The target is the N-terminal domain of a bacterial protein annotated as containing a type II secretion system GspE N-terminal domain.

Target sequence: MNTPSRKQFMELVACFKLATEATREALAAEYDQRTQADVAARRPLTPMLAFCMERAGTPARAEAVFNHVLKTSRISYWPLPEVAARLRGNQELKAICFEHFIAPIKATESLLVLCGCNQYDAEGPTAIWQKLAGSKPPFPIVVLSEPERIRKALAQFA

The starting design is a 64-residue minibinder: MSAREKKKERFLELARDYAEKNGLDPKEVHEEIEKLISSIEDKEKFVSLSDETLLEIIEIFLSP

Backbone model:
């Protein structure tokens, strides 16, 4: 479990009682197994938020988990993320976006808008920005959406 | 007043002007821009943004 996922996991487990002391390591191991399967299948790595929403047990509790992240992150919500069309063929970028579960939704000369679901992940936005930065690097803005909406956007990569 | 506070005030000023020209609720626009400012991690790069870039952000986040 990487550092941003660990921070998000610890917060969500505490707030929503997703595991007991006795089951906490087993839940973390299940998450690691899920991401290993994602790597093997060349899928976007399941973010801890999506995993925790599944473990919440009901749709209402899953929505509460997401709304907690939205409220505490203080990041703008973006309802319909789509990967910027000119980026969809960039395979090196795809790999970074899949690893961090982030969709680059706007990429102009001056701006880069990145849609994710983990407020603790500064590494993903930085790696994407570095990959796209040229002689005049764009200003990055991070926005937030539901993991399933981000997953749909990430499927737009060729 | 700090450079960051001056830039925040400029961003909000441009957003209010945009709201007037486009018939948007100034209070709702103000609240959205405050949220954007709080989400910006690179505070030093924010201070260096031109009015043109601030207006681009406003258009992306406030247009339908």

The target site combines a helix end (Leu70, Lys71), a loop from Arg74 to Pro79, and strands and a turn carrying Lys106, Thr108, Ser110, Leu111, Val113 and Phe139 to Val143. Throughout, residues numbered 64 or lower belong to the binder, and higher numbers to the target. All structures and binding outcomes here come from computation, not measurement.

The first step, p.Glu32Lys/p.Leu36Lys, changes two helix 2 residues that graze the target's Ser76, with Leu36 also near Ile141. The variant is predicted to bind more loosely than the starting design. Lys36 hydrogen-bonds to Ser76 and Lys32 has no stable contact. Glu56 trades its Thr108 hydrogen bond for a salt bridge with Lys106, while Phe61 leaves Trp78 and Ile141. The new polar contacts apparently do not repay the lost packing.

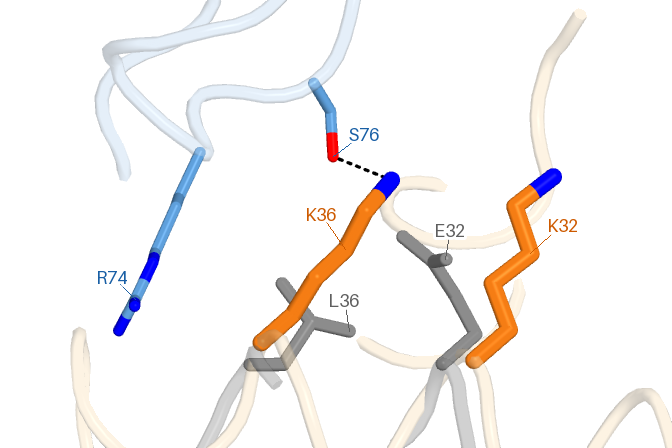
Substitutions p.Glu32Lys/p.Leu36Lys with the target's Arg74 and Ser76; in close-ups, old side chains are gray, new ones orange and target residues blue. Here and below, any dashes link polar atoms that lie close in one sampled model; the text counts only contacts that most of the models share.

In p.Ile40Val/p.Phe46Leu/p.Ile57Asp, the original Ile40 rests on the target's Phe139, Phe46 brushes that ring, and Ile57 lies against Leu111 and Ile141. This binder is predicted to bind much worse, and no reliable complex emerges. A carboxylate among nonpolar side chains is a plausible cost, although the two smaller residues by Phe139 may also contribute.

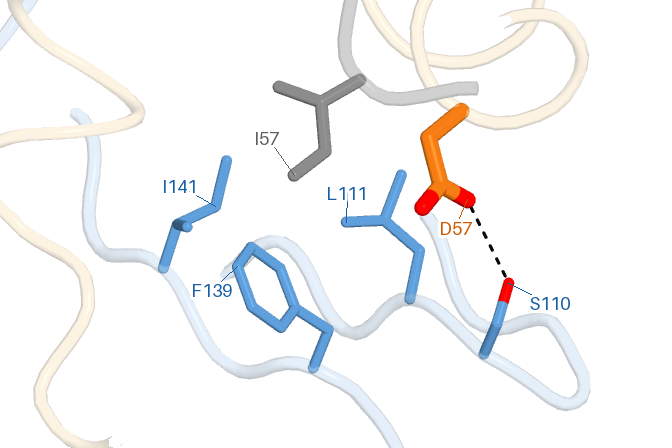
Substitution p.Ile57Asp with the target's Ser110, Leu111, Phe139 and Ile141.

The pair p.Ser39Asp/p.Thr53Asn replaces a serine lightly touching Arg74 and Ile75 and a threonine seated on Leu111. The variant is expected to fall short of the best design so far, still the starting one. The binder shifts, leaving Asp39 only skimming Arg74 to Ser76 and Asn53 only skimming Ser110. Asparagine lacks threonine's methyl group and may cover Leu111 poorly, but the two effects cannot be separated.

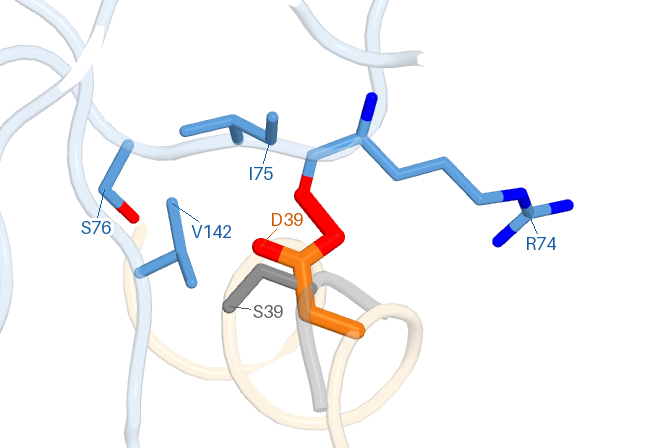
Substitution p.Ser39Asp with the target's Arg74, Ile75, Ser76 and Val142.

With p.Leu36Ala/p.Lys45Val/p.Phe61Val, three side chains shrink: Leu36 at the edge of Ser76 and Ile141, Lys45 on Phe139, and Phe61 across Trp78, Ile141 and Val143. The combination sharply reduces predicted binding and yields no dependable placement. Valine probably cannot span the patch that Phe61 covers, though no variant tests this alone.

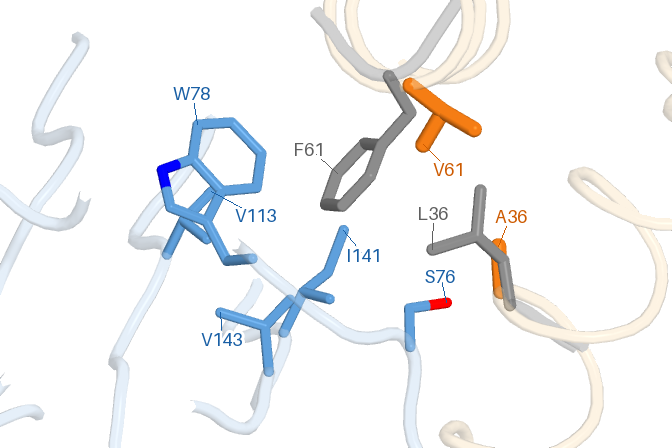
Substitutions p.Phe61Val and p.Leu36Ala with the target's Ser76, Trp78, Val113, Ile141 and Val143.

The step p.Ile40Val/p.Ile57Phe alters the isoleucines facing Phe139 and the Leu111–Ile141 pair, respectively. Relative to the best design so far, the modelled interaction is much weaker. The binder finds no convincing position. An aromatic ring may be too bulky at position 57, or Val40 too short to cover Phe139.

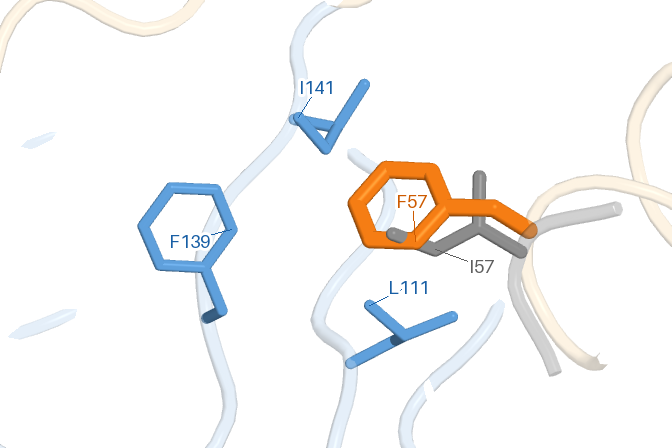
Substitution p.Ile57Phe with the target's Leu111, Phe139 and Ile141.

In p.Ile40Val/p.Glu56Tyr, the same change by Phe139 accompanies replacement of a glutamate that hydrogen-bonds to Thr108 and Ser110 and leans on Leu111. Predicted binding is far looser, again without a trustworthy complex. Tyrosine is unlikely to reproduce the carboxylate's bonds. Val40 is now common to three such results, which makes it suspect without isolating it.

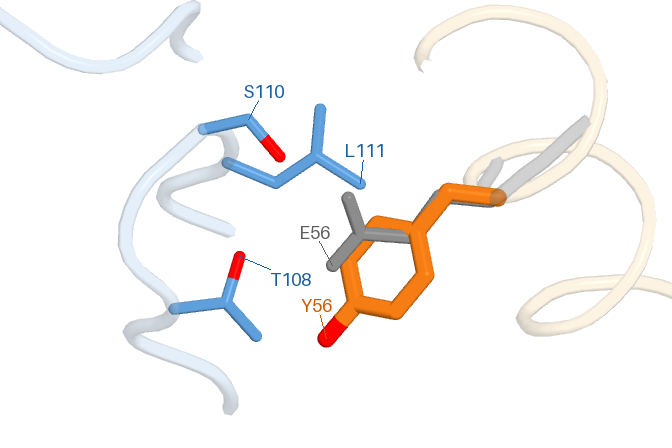
Substitution p.Glu56Tyr with the target's Thr108, Ser110 and Leu111.

The single substitution p.Ser38Asn changes a helix 2 residue in faint contact with Arg74. With it in place, the binder is predicted to bind better, and it becomes the best design so far. Asn38 hydrogen-bonds to the Arg74 backbone, and neighboring Ser39 gains bonds to the backbones of Ser76 and Val142. The longer amide seems to reach the loop and settle the helix against it.

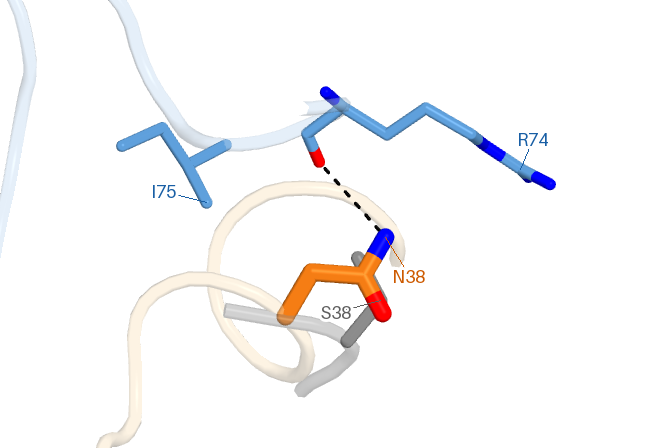
Substitution p.Ser38Asn with the target's Arg74 and Ile75.

From this design, p.Lys35Pro/p.Ser39Pro/p.Ile60Val replaces Lys35, which lies along Ile75 and Ser76; Ser39, which touches Ile75 and makes those backbone bonds; and Ile60, which sits on Trp78. The variant is expected to fall far short of the best design so far. Pro35 keeps only marginal contact, Pro39 has none that lasts, and Val60 moves to Lys106 and Leu111. Glu32 loses a bond to Ser76, although Lys45, Phe46 and Ile57 gain packing. Proline has no backbone NH to donate, and two of them probably distort helix 2.

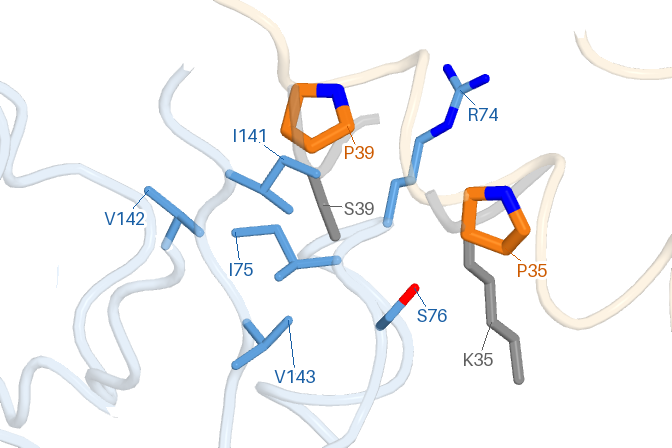
Substitutions p.Ser39Pro and p.Lys35Pro with the target's Arg74 to Ser76 and Ile141 to Val143.

The pair p.Glu32Gln/p.Ser39Leu changes both Glu32, hydrogen-bonded to Ser76, and the backbone-binding Ser39. It greatly reduces predicted binding, and no credible arrangement results. Leucine has no hydroxyl and may crowd the target's backbone, though a contribution from Gln32 cannot be excluded.

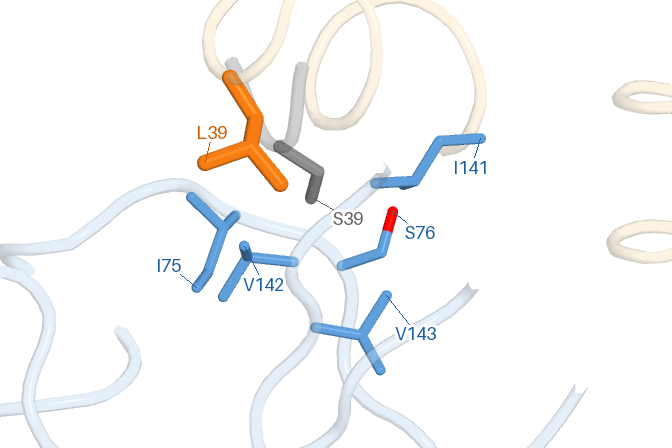
Substitution p.Ser39Leu with the target's Ile75, Ser76 and Ile141 to Val143.

The substitution p.Glu9Gln affects a helix 1 residue with no lasting target contact. Relative to the best design so far, the modelled interaction is about equally strong. Gln9 also stays clear of the target, which likely explains the indifference, although Ser39 loses its packing on Ile75. The change is not kept.

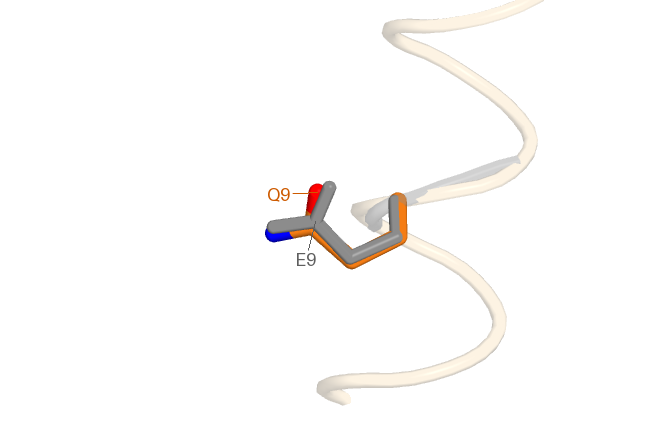
Substitution p.Glu9Gln, with no target residue close enough to be drawn.

In p.Lys35Arg/p.Glu44Pro/p.Pro64Lys, the original Lys35 contacts Ile75 and Ser76, whereas loop residue Glu44 and terminal Pro64 have no steady partner. Predicted binding is much tighter, and all three substitutions are carried forward. Lys64 hydrogen-bonds to the Tyr77 backbone and lies against Trp78 and Pro79. Arg35 only grazes Arg74 and Ser76, and Pro44 stays off the target. Lys43 gains packing on Phe139 and Glu56 on Thr108, while Glu32, Asn38 and Ser39 lose their bonds to the Arg74–Ser76 stretch. The new terminal anchor is the most visible explanation, but Pro44 may also help by stiffening its loop.

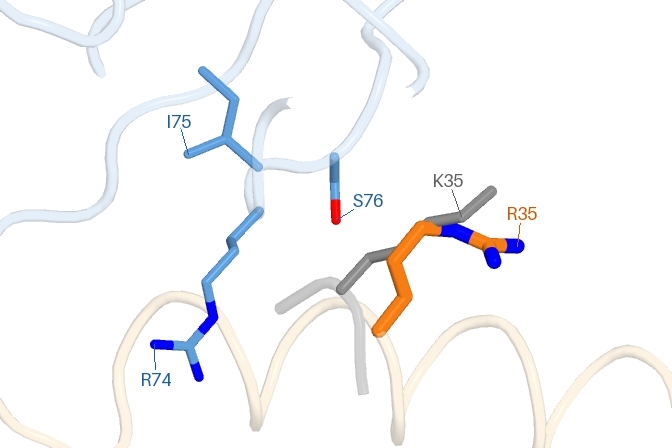
Substitution p.Lys35Arg with the target's Arg74, Ile75 and Ser76.

The step p.Pro26Glu/p.Thr53Ile replaces a proline away from the interface and a threonine that now only brushes Ser110. This binder is predicted to bind about the same, and neither change is kept. Glu26 makes no stable contact. Ile53 presses on Ser110 while Glu56 loses its hydrogen bond there, so gain and loss may cancel.

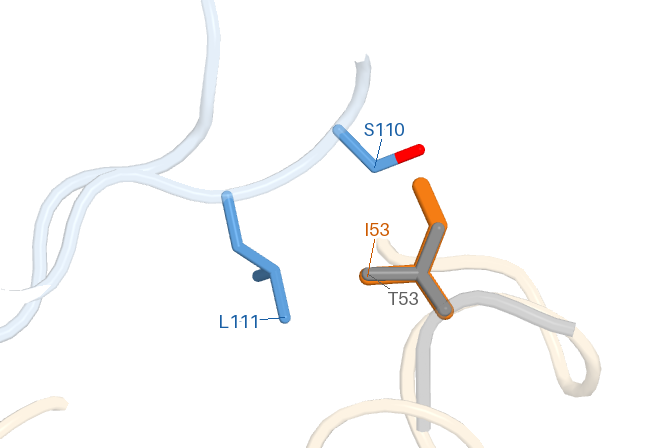
Substitution p.Thr53Ile with the target's Ser110 and Leu111.

The substitution p.Leu49Gly removes a loop side chain resting on Phe139. The variant is expected to fall well below the best design so far. Gly49 holds no contact and the binder shifts, parting Lys43 from Phe139, Ile60 from Lys106 and Phe61 from Val113. Because this change stands alone, it suggests that Leu49 both covers the ring and helps position the rest of the interface.

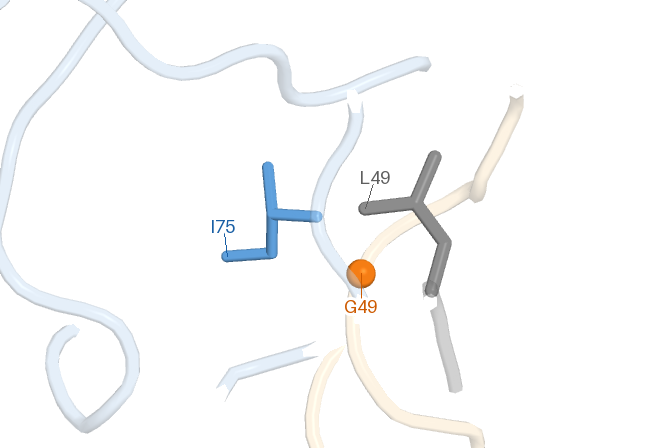
Substitution p.Leu49Gly with the target's Ile75.

The pair p.Leu49Val/p.Glu56Leu shortens that leucine on Phe139 and replaces the glutamate that bonds to Thr108 and Ser110 and packs against Thr108 and Leu111. It strongly reduces predicted binding. Val49 still reaches Phe139, but Leu56 merely skims Ser110. Loss of the carboxylate beside the target's hydroxyls is the likelier cause, though valine may also cover the ring less well.

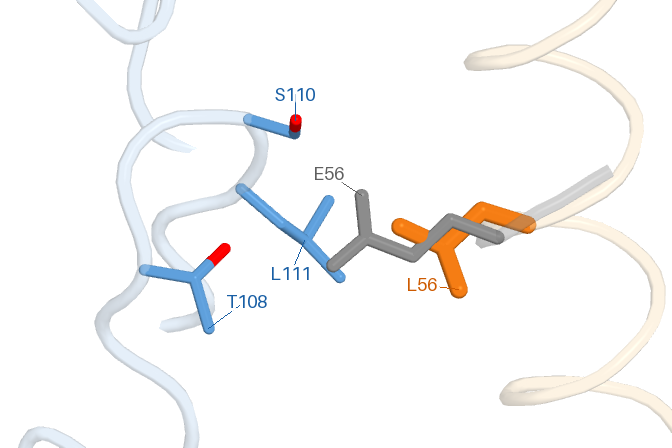
Substitution p.Glu56Leu with the target's Thr108, Ser110 and Leu111.

In p.Leu36Phe/p.Glu41Gly, the original Leu36 lightly touches Ser76 and Ile141, and Glu41 forms a salt bridge with Arg74. Relative to the best design so far, the modelled interaction is much weaker. Phe36 gains no real packing and Gly41 has no steady contact. The lost charge pair and a more flexible loop are plausible reasons.

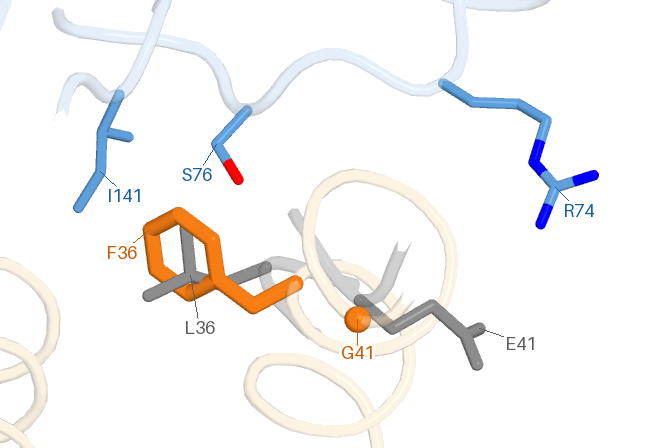
Substitutions p.Leu36Phe/p.Glu41Gly with the target's Arg74, Ser76 and Ile141.

The step p.Arg35Tyr/p.Ile57Thr changes an arginine grazing Arg74 and Ser76 and the isoleucine lying on Leu111 and Ile141. Predicted binding is tighter, and both substitutions are kept. Tyr35 lies across Arg74, Ile75 and Ser76, while Thr57 retains only light contact with its two partners. Thr53 gains packing on Ser110, and Glu56 loses its bond to that residue. The ring probably suits the loop better than a positive charge beside Arg74. Threonine preserves isoleucine's branched shape and may simply be tolerated.

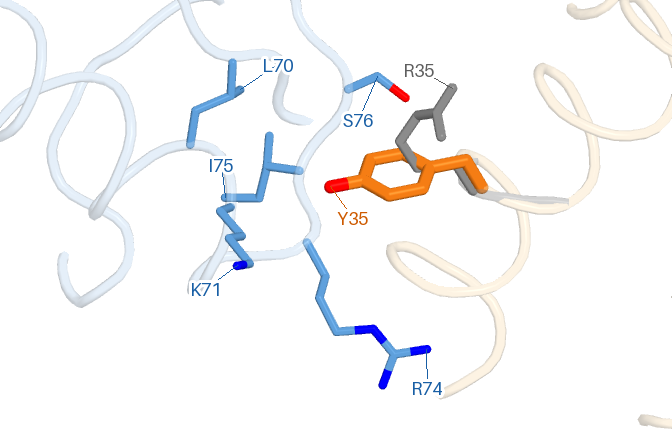
Substitution p.Arg35Tyr with the target's Leu70, Lys71, Arg74, Ile75 and Ser76.

This variant is the best design overall. It differs from the start by p.Lys35Tyr/p.Ser38Asn/p.Glu44Pro/p.Ile57Thr/p.Pro64Lys and is predicted to bind far better, with a confidently modelled interface.

Final sequence: MSAREKKKERFLELARDYAEKNGLDPKEVHEEIEYLINSIEDKPKFVSLSDETLLETIEIFLSK

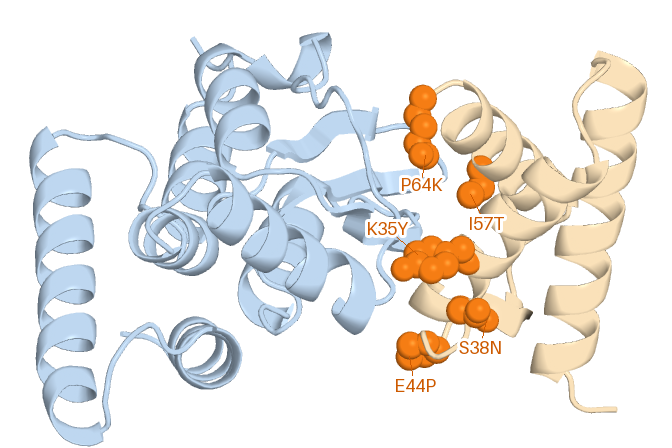
The final complex, with the target pale blue, the binder pale orange and side chains that differ from the start as orange spheres.

For this target, the predictions favor broad nonpolar coverage with polar anchors at the edges. The target's Phe139 is best surrounded by the binder's Ile40, Phe46, Leu49 and the side chains of Lys43 and Lys45, with the clearest evidence for leucine at 49. The patch of Trp78, Val113, Ile141 and Val143 suits the aromatic Phe61, with Ile60 beside it on Trp78. Around Thr108, Ser110 and Leu111, the predictions favor glutamate at 56 and branched residues at 53 and 57. The Arg74–Pro79 loop suits an aromatic ring at 35, an amide at 38, a small serine at 39, an acid at 41 and a long hydrogen-bond donor at 64.

The predictions disfavor trimming the side chains around Phe139 or at 61, placing prolines within the contacting part of helix 2, adding charge or bulk at 39 or 57, and removing the carboxylates at 41 and 56. Most of these cautions rest on combined substitutions, so individual effects remain uncertain.